A lysine on a loop just ahead of a helix marked the binding site on this target, a tail assembly chaperone E/41/14-like protein from Alphaproteobacteria. The binder was a nanobody, and both chains are numbered sequentially. Every structure and binding outcome here came from computation, not experiment.

Target sequence: MSDNITIKLGGQDVELVPSLKASQAIQKKFGGLTPAMQATSQLSADTAVAIIAAATETKGEAALAALHEKVFAAGLLPLTGPLVKYLVRLGHGGRDPDDIEDDAA

Starting nanobody: EVQLVESGGGVVQPGGSLRLSCAASGFTISSYFMSWVRQAPGKGPEWVSSINPRGNFTLYADSVKGRFTISRDNSKNTLYLQMNSLRPEDTALYYCAKESDDGNGFDYSSQGTLVTVSS

Co-folded model of the target and the binder:
């Protein structure tokens, strides 16, 4: 869907698609979504790469090394906001908490 | 039975172009991160390019960036590599692969198609 969070890496628009698979991968690596948000806010490049890789399903050492280079070139500061917003959506079942209407209530 | 079958290799002069195809059967590539890998004579495997399931995120080795284009046609269950401005150092066996979910190797790979760029 076109309403997903998008970041720019190396002139390419990259869509960060919320999914259970991405959430599970991030939570396994960081011990939860809150620790991932904390590491992202501390400008951890490894954290940024791990979140983007989970969202894009990037696999393999060489592909991850290429992703590291793109993240470095983009800069960690401009990525922090979008990445934290993505993690918040994972904590809300993939939905934007500002746009959520309560379907069950 | 899972298979990846590649085609499109051959002999080409420097500066030429080739398009490689990799047709999958036994699984649906639309769900997976897919890669092209090459192995030059007497060398180990070298990652070339990868593409995400949606086809909107691509990665390239620096040695091929700007010259090679990875793409996928999920309706044909096929992965492609368009190789332009070929150089003698691109000579290698090229194969496609599905990366394992844990990132520690390939779940499936093709046998390879030879690309020879001779000056």
């Amino acid at each position: 869907m076109s309403d997903n969070i998008t970041i720019k890496l190396g002139g390419q628009d990259v869509e960060l698609v919320p999914s259970l698979k991405a959430s599970q991968a991030i939570q396994k690596k960081f011990g939860g979504l809150t620790p991932a948000m904390q590491a992202t806010s501390q400008l951890s490049a490894d954290t940024a790469v791990a979140i983007i890789a989970a969202a894009t399903e990037t696999k393999g050492e060489a592909a991850l090394a290429a992703l590291h280079e793109k993240v470095f070139a983009a800069g960690l500061l401009p990525l922090t906001g979008p990445l934290v917003k993505y993690l918040v959506r994972l904590g809300h079942g993939g939905r934007d908490p500002d746009d959520i209407e309560d379907d069950a209530a | 039975e899972v298979q990846l079958v590649e085609s499109g290799g051959g002999v080409v002069q420097p500066g030429g172009s080739l398009r490689l195809s990799c047709a999958a059967s036994g699984f649906t590539i639309s769900s997976y991160f897919m890669s092209w890998v090459r192995q030059a004579p007497g060398k180990g495997p070298e990652w070339v390019s990868s593409i995400n399931p949606r086809g909107n995120f691509t990665l390239y080795a620096d040695s091929v960036k700007g010259r090679f284009t990875i793409s996928r046609d999920n309706s044909k269950n096929t992965l492609y590599l368009q190789m332009n401005s070929l150089r003698p150092e691109d000579t290698a066996l090229y194969y496609c692969a599905k990366e394992s979910d844990d990132g520690n190797g390939f779940d499936y790979s093709s046998q390879g198609t030879l690309v020879t760029v001779s000056s």

That lysine, Lys59, touched the binder's Phe33 and Glu99 and hydrogen-bonded to the backbone of its Asp101. On one side of the loop, the binder's Trp47 and Leu59 lay against the helix. On the other, its Arg54, Phe57 and Thr58 met the target strand running from Gln12 to Glu15. Each variant was compared with its parent, the best design up to that point.

## Variant 1

Here Asp101→Trp + Gly103→Tyr was examined, and predicted binding was diminished. The parent's Asp101 had bonded to target Lys59, while Gly103 only grazed target Gly60 and Glu61. With both aromatics present, the binder could not be placed reliably, and neither mutation could be singled out.

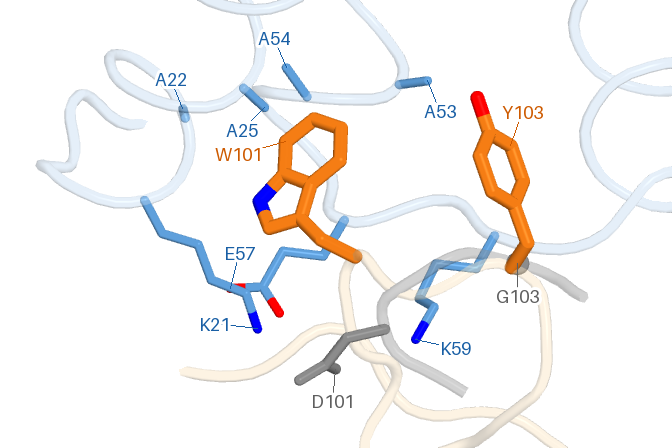
Asp101→Trp + Gly103→Tyr near target Lys21, Glu57 and Lys59, with old side chains gray, new ones orange and target residues blue. Here and below, any dashes link polar atoms that lie close in one sampled model; only those that persist from model to model count as bonds in the text.

## Variant 2

In this binder, Glu99→Asp sharply reduced predicted binding. Glu99 had rested against target Lys59, and no dependable complex emerged without it. Aspartate keeps the charge but is one methylene shorter, so reach probably mattered.

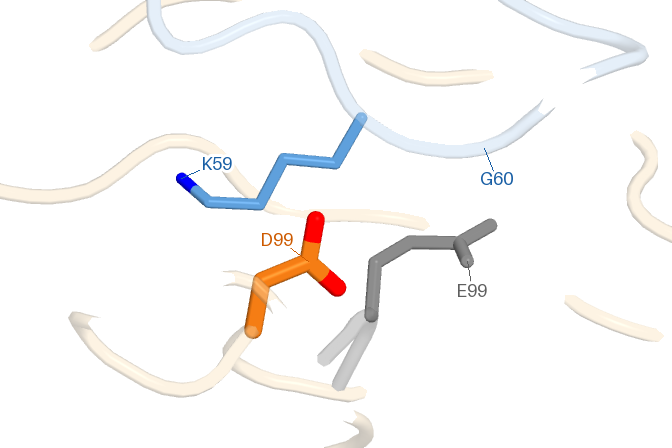
Glu99→Asp beside target Lys59 and Gly60.

## Variant 3

With Phe33→Trp applied, binding was expected to be greatly reduced. Phe33 had fitted against target Glu57, Thr58, Lys59 and Ala63. The larger indole may have crowded this loop, although the variant's placement was too uncertain to tell.

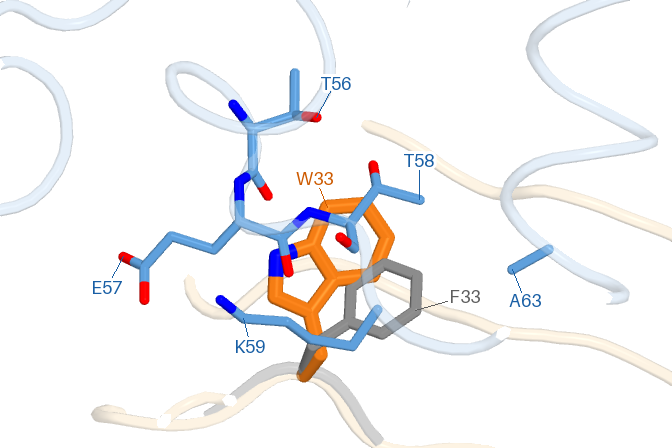
Phe33→Trp laid onto the parent's pose, with target Thr56 to Lys59 and Ala63.

## Variant 4

In the Arg54→Lys + Gly103→Asn variant, the binder's modelled hold was much weaker. Arg54 had formed a salt bridge with target Glu15 and touched Val17, whereas Gly103 had hardly engaged the target. No clear binding mode remained to separate the two effects.

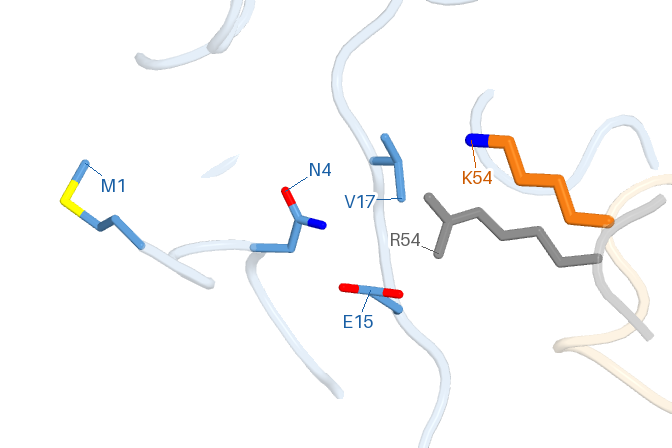
Arg54→Lys near target Glu15 and Val17.

## Variant 5

Here Arg54→Ala + Phe57→Asn was examined, and computed binding fell steeply. Alanine could not replace the salt bridge to target Glu15, and asparagine lacked the ring that had covered target Gln12, Val14 and Thr56. Either loss might explain why no convincing complex appeared.

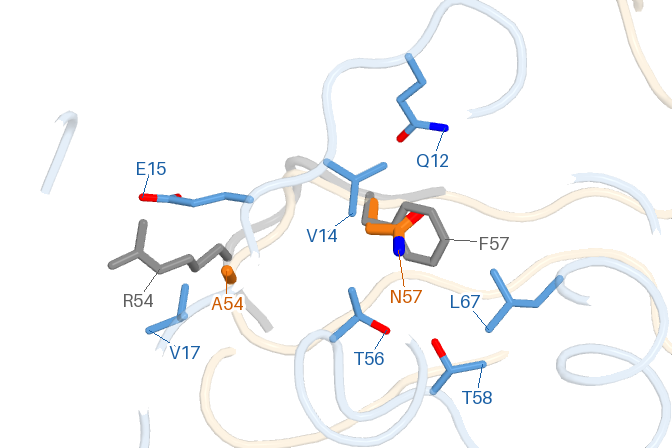
Arg54→Ala + Phe57→Asn laid onto the parent's pose, with target Gln12, Val14, Glu15 and Thr56.

## Variant 6

In this binder, Asp101→Gln greatly reduced predicted binding and left the pose unresolved. Asp101 had bonded to target Lys59 through its backbone, which glutamine also has, so the loss of negative charge near the lysine was a likelier cause.

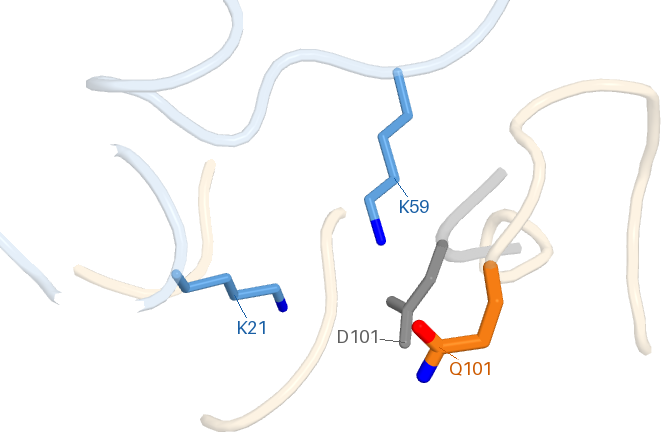
Asp101→Gln with target Lys21 and Lys59.

## Variant 7

With Asn52→Phe applied, predicted binding was roughly maintained. Asn52 had just brushed target Thr56, but the phenylalanine lay against target Lys85, Val88, Asp96 and Pro97 in a different pose. A similar outcome can therefore conceal a different interface. The mutation was not kept.

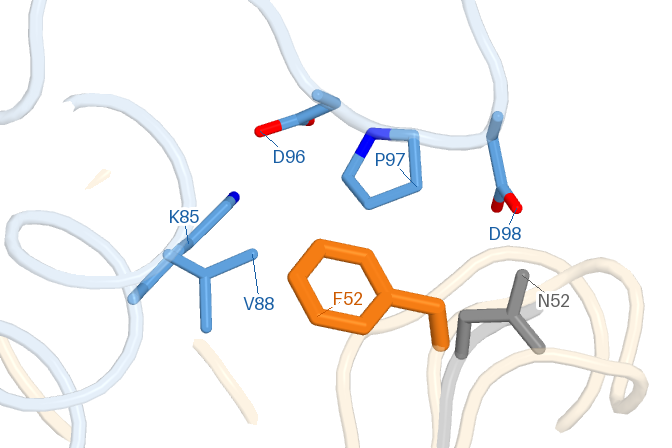
Asn52→Phe with the parent laid onto the new pose, near target Lys85, Val88, Asp96 and Pro97.

## Variant 8

In the Asp101→Tyr variant, the computed hold on the target was weaker. No trustworthy arrangement replaced the one linking Asp101 to target Lys59. Tyrosine can hydrogen-bond but is neutral, which again suggested a role for charge.

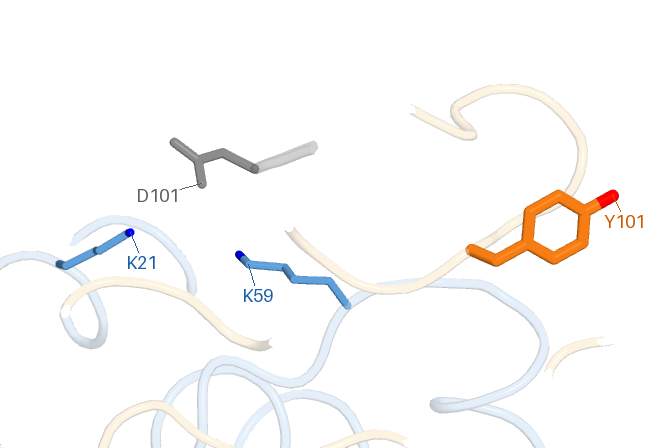
Asp101→Tyr laid onto the parent's pose, with target Lys21 and Lys59.

## Variant 9

Here Asn52→Ser was examined, and predicted binding was severely diminished, with no settled pose. The parent's faint contact between Asn52 and target Thr56 did not explain so large a loss.

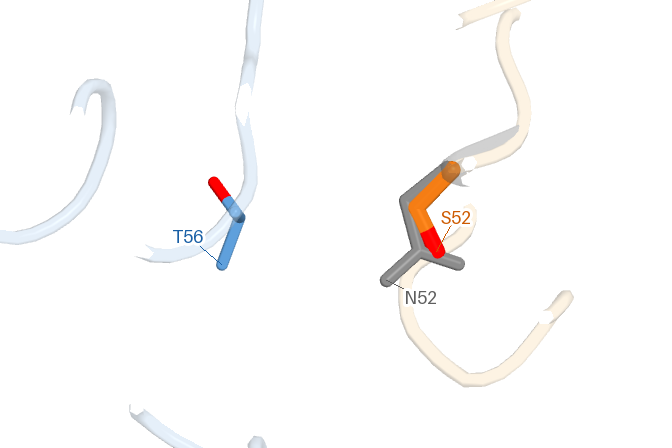
Asn52→Ser laid onto the parent's pose, beside target Thr56.

## Variant 10

In this binder, Asn52→Val + Phe106→Leu reduced modelled binding. Asn52 had only skimmed target Thr56, and Phe106 had made no consistent contact. The variant's position was uncertain, and the contacts offered no explanation.

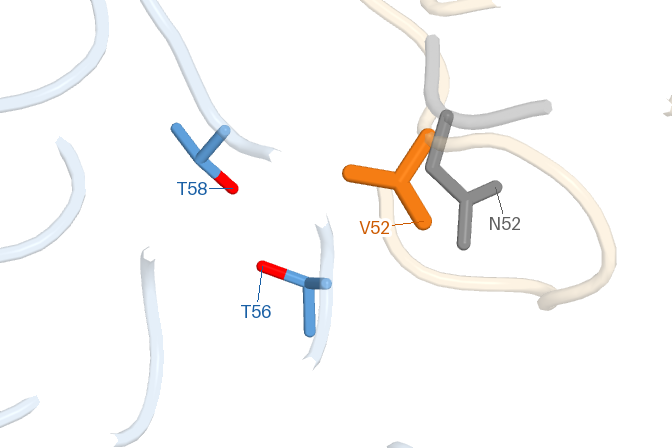
Asn52→Val near target Thr56 and Thr58.

## Variant 11

With Phe33→Leu + Arg54→Lys applied, expected binding dropped sharply. The pair altered both the ring against the target's Lys59 loop and the salt bridge to its Glu15. Without a reliable complex, their contributions could not be untangled.

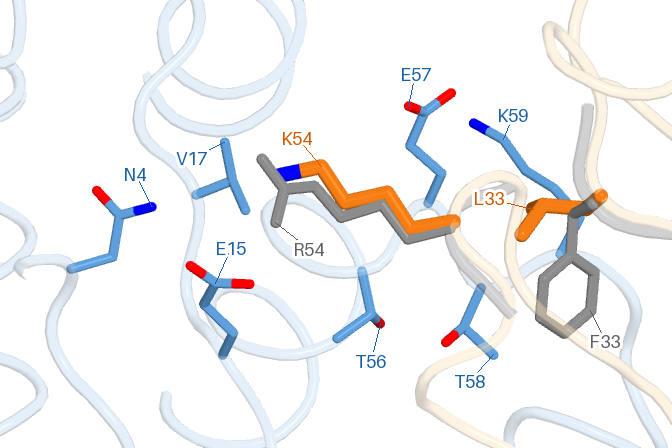
Phe33→Leu + Arg54→Lys laid onto the parent's pose, with target Glu15, Val17 and Thr56 to Lys59.

## Variant 12

In the Phe33→Thr + Phe57→Asn variant, the predicted hold was far weaker. Two rings that had covered the target's loop and strand gave way to small, neutral polar groups, and the binder found no definite position. Packing may have been lost with nothing to compensate.

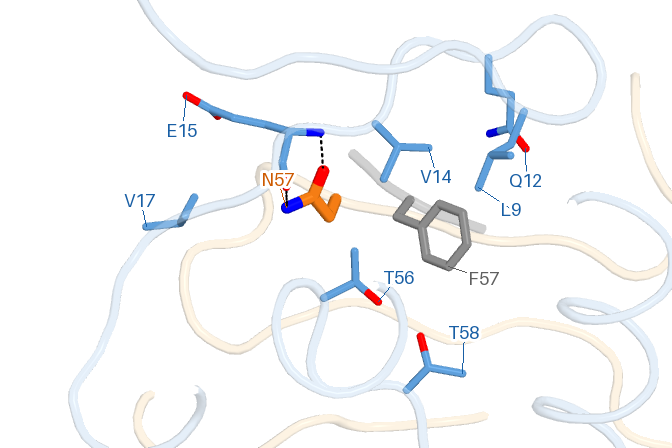
Phe57→Asn near target Gln12, Val14 and Thr56.

## Variant 13

Here Asp101→Thr was examined, and computed binding was greatly diminished. The pose that joined Asp101 to target Lys59 had no credible successor. Neutral replacements both small and large had now fared poorly, pointing to charge more than size.

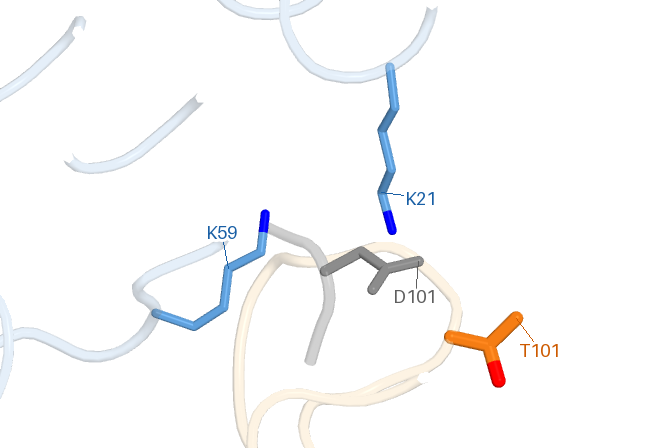
Asp101→Thr laid onto the parent's pose, with target Lys21 and Lys59.

## Variant 14

In this binder, Arg54→Lys + Phe57→Leu boosted predicted binding. Lys54 kept the salt bridge to target Glu15 and lay against both Glu15 and Val17. Leu57 still touched target Val14 and Thr56 but left Gln12, which gained another hydrogen bond from the binder's Thr58. The binder's Asn56 also reached target Val14, and its Leu59 reached target Leu67.

A smaller hydrophobic residue at 57 may have let its neighbours settle closer. Lys54 had also appeared in two unfavorable pairs, but neither mutation was tried alone, so the credit belonged to the combination. This variant became the parent.

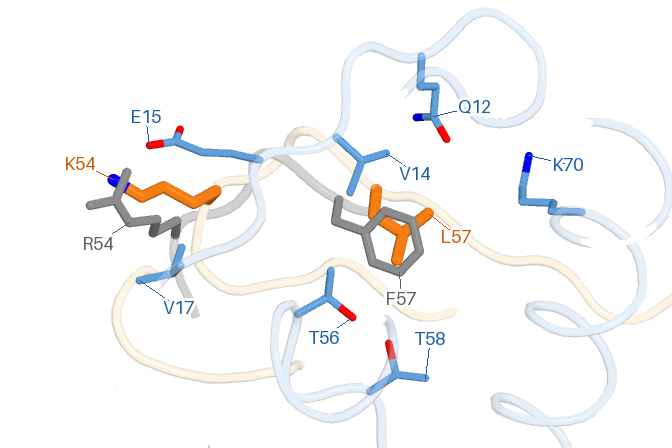
Arg54→Lys + Phe57→Leu with target Gln12, Val14, Glu15, Val17 and Thr56.

## Variant 15

With Phe33→Glu applied, modelled binding was enhanced. Glu33 gave up the ring's contacts with target Glu57 and Ala63, stayed against Thr58 and Lys59, and hydrogen-bonded to the backbone of Lys59 and Gly60. Exposed backbone NH groups in a loop suit a carboxylate, which probably explained the gain.

The binder's Asn52 also gained a hydrogen bond to the backbone of target Thr56. Meanwhile, its Asn56 and Leu57 lost their packing against target Val14, as did Glu99 against target Lys59. Glu33 was carried forward in the new parent.

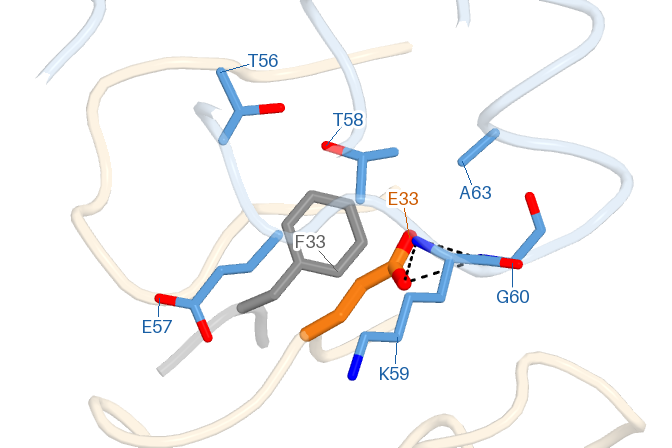
Phe33→Glu beside target Thr56 to Gly60 and Ala63.

## Variant 16

In the Pro53→Tyr + Asn56→Thr variant, the computed hold was much weaker. Pro53 had leaned on target Glu57, and Asn56 had hydrogen-bonded to the backbone of target Glu15. No firm pose emerged, perhaps because the mutations reshaped the binder loop carrying both.

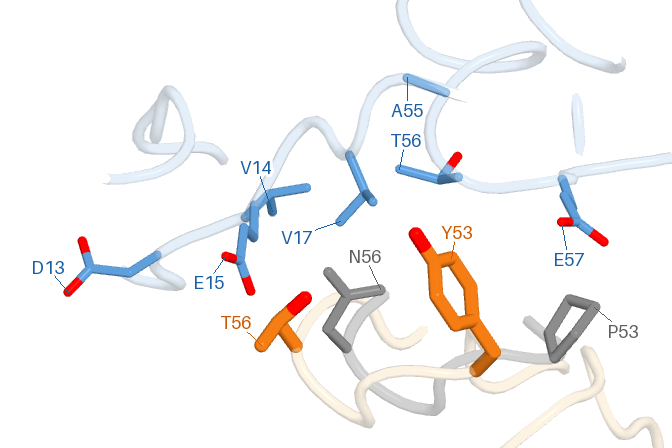
Pro53→Tyr + Asn56→Thr near target Val14, Glu15 and Glu57.

## Variant 17

Here Pro53→His was examined, and predicted binding was strongly diminished. Histidine still touched target Glu57, and the binder's Leu57 even regained target Val14, so the contacts did not account for the loss. Proline's restraint on the backbone may have mattered.

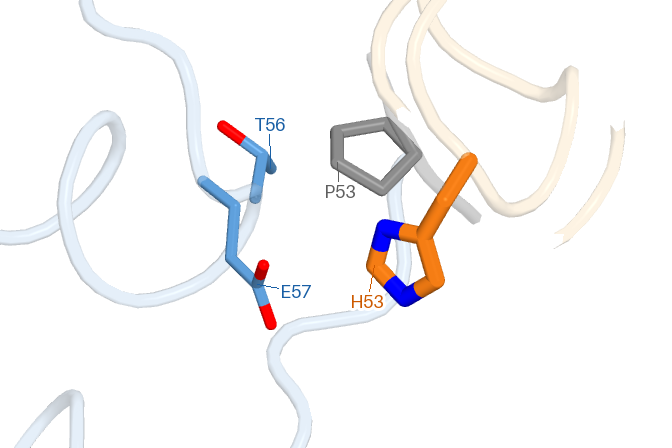
Pro53→His beside target Thr56 and Glu57.

## Variant 18

In this binder, Glu33→Gly greatly reduced expected binding. Glycine made no lasting contact where glutamate had gripped target Thr58, Lys59 and Gly60, and the binder's Thr58 lost its backbone hydrogen bond to target Gln12. The earlier gain thus seemed to come from glutamate itself, beyond simply removing the ring.

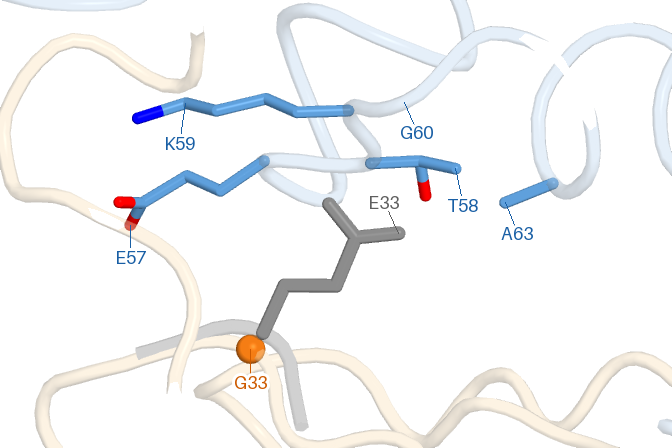
Glu33→Gly with target Glu57 to Gly60 and Ala63.

## Variant 19

With Asp101→Glu applied, predicted binding was about the same. A salt bridge to target Lys59 replaced the backbone hydrogen bond. This fitted a preference for negative charge, although the neutral replacements had been tried on an earlier parent. Asp101 was retained.

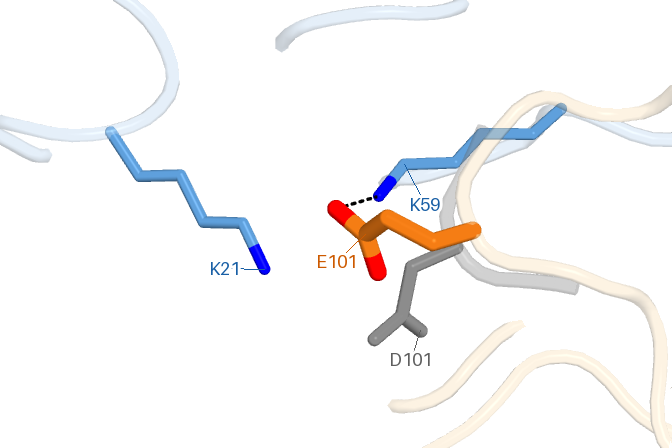
Asp101→Glu with target Lys21 and Lys59.

## The final design and the target's preferences

The best design was variant 15, carrying Phe33→Glu + Arg54→Lys + Phe57→Leu. It was predicted to bind far better than the starting nanobody, through a confidently modelled interface.

Final sequence: EVQLVESGGGVVQPGGSLRLSCAASGFTISSYEMSWVRQAPGKGPEWVSSINPKGNLTLYADSVKGRFTISRDNSKNTLYLQMNSLRPEDTALYYCAKESDDGNGFDYSSQGTLVTVSS

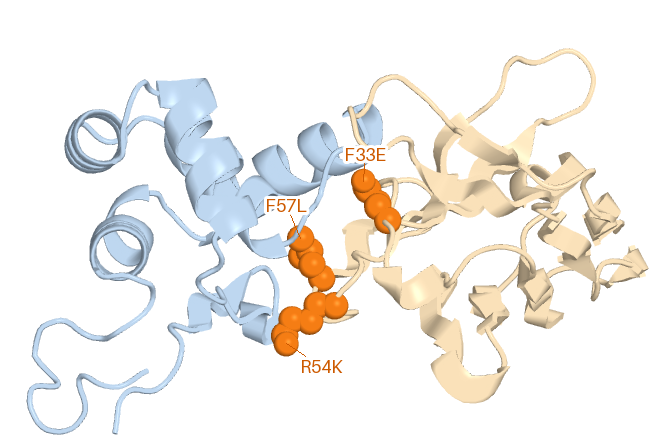
The whole final complex, with the target pale blue, the binder pale orange and the side chains from Phe33→Glu + Arg54→Lys + Phe57→Leu as orange spheres.

The predictions favored acidic binder residues around the target's Lys59 loop: glutamate at 33 to hydrogen-bond to its backbone, aspartate or glutamate at 101, and, in the starting design, glutamate over aspartate at 99. They also favored keeping Asn52 and Pro53 against target Thr56 and Glu57.

Along the strand, the preferred binder paired a positive Lys54, facing target Glu15, with a compact hydrophobic Leu57 on nearby target Thr56, while its Asn56 and Thr58 supplied hydrogen bonds. Its Trp47 and Leu59 provided hydrophobic cover for the helix, though neither was varied.

The models argued against neutral residues at binder position 101, tryptophan or glycine at 33, serine at 52, and bulky rings in place of Pro53. Asparagine at 57 and larger residues at 103 also fared poorly, but only in paired mutations, so those cautions were less certain.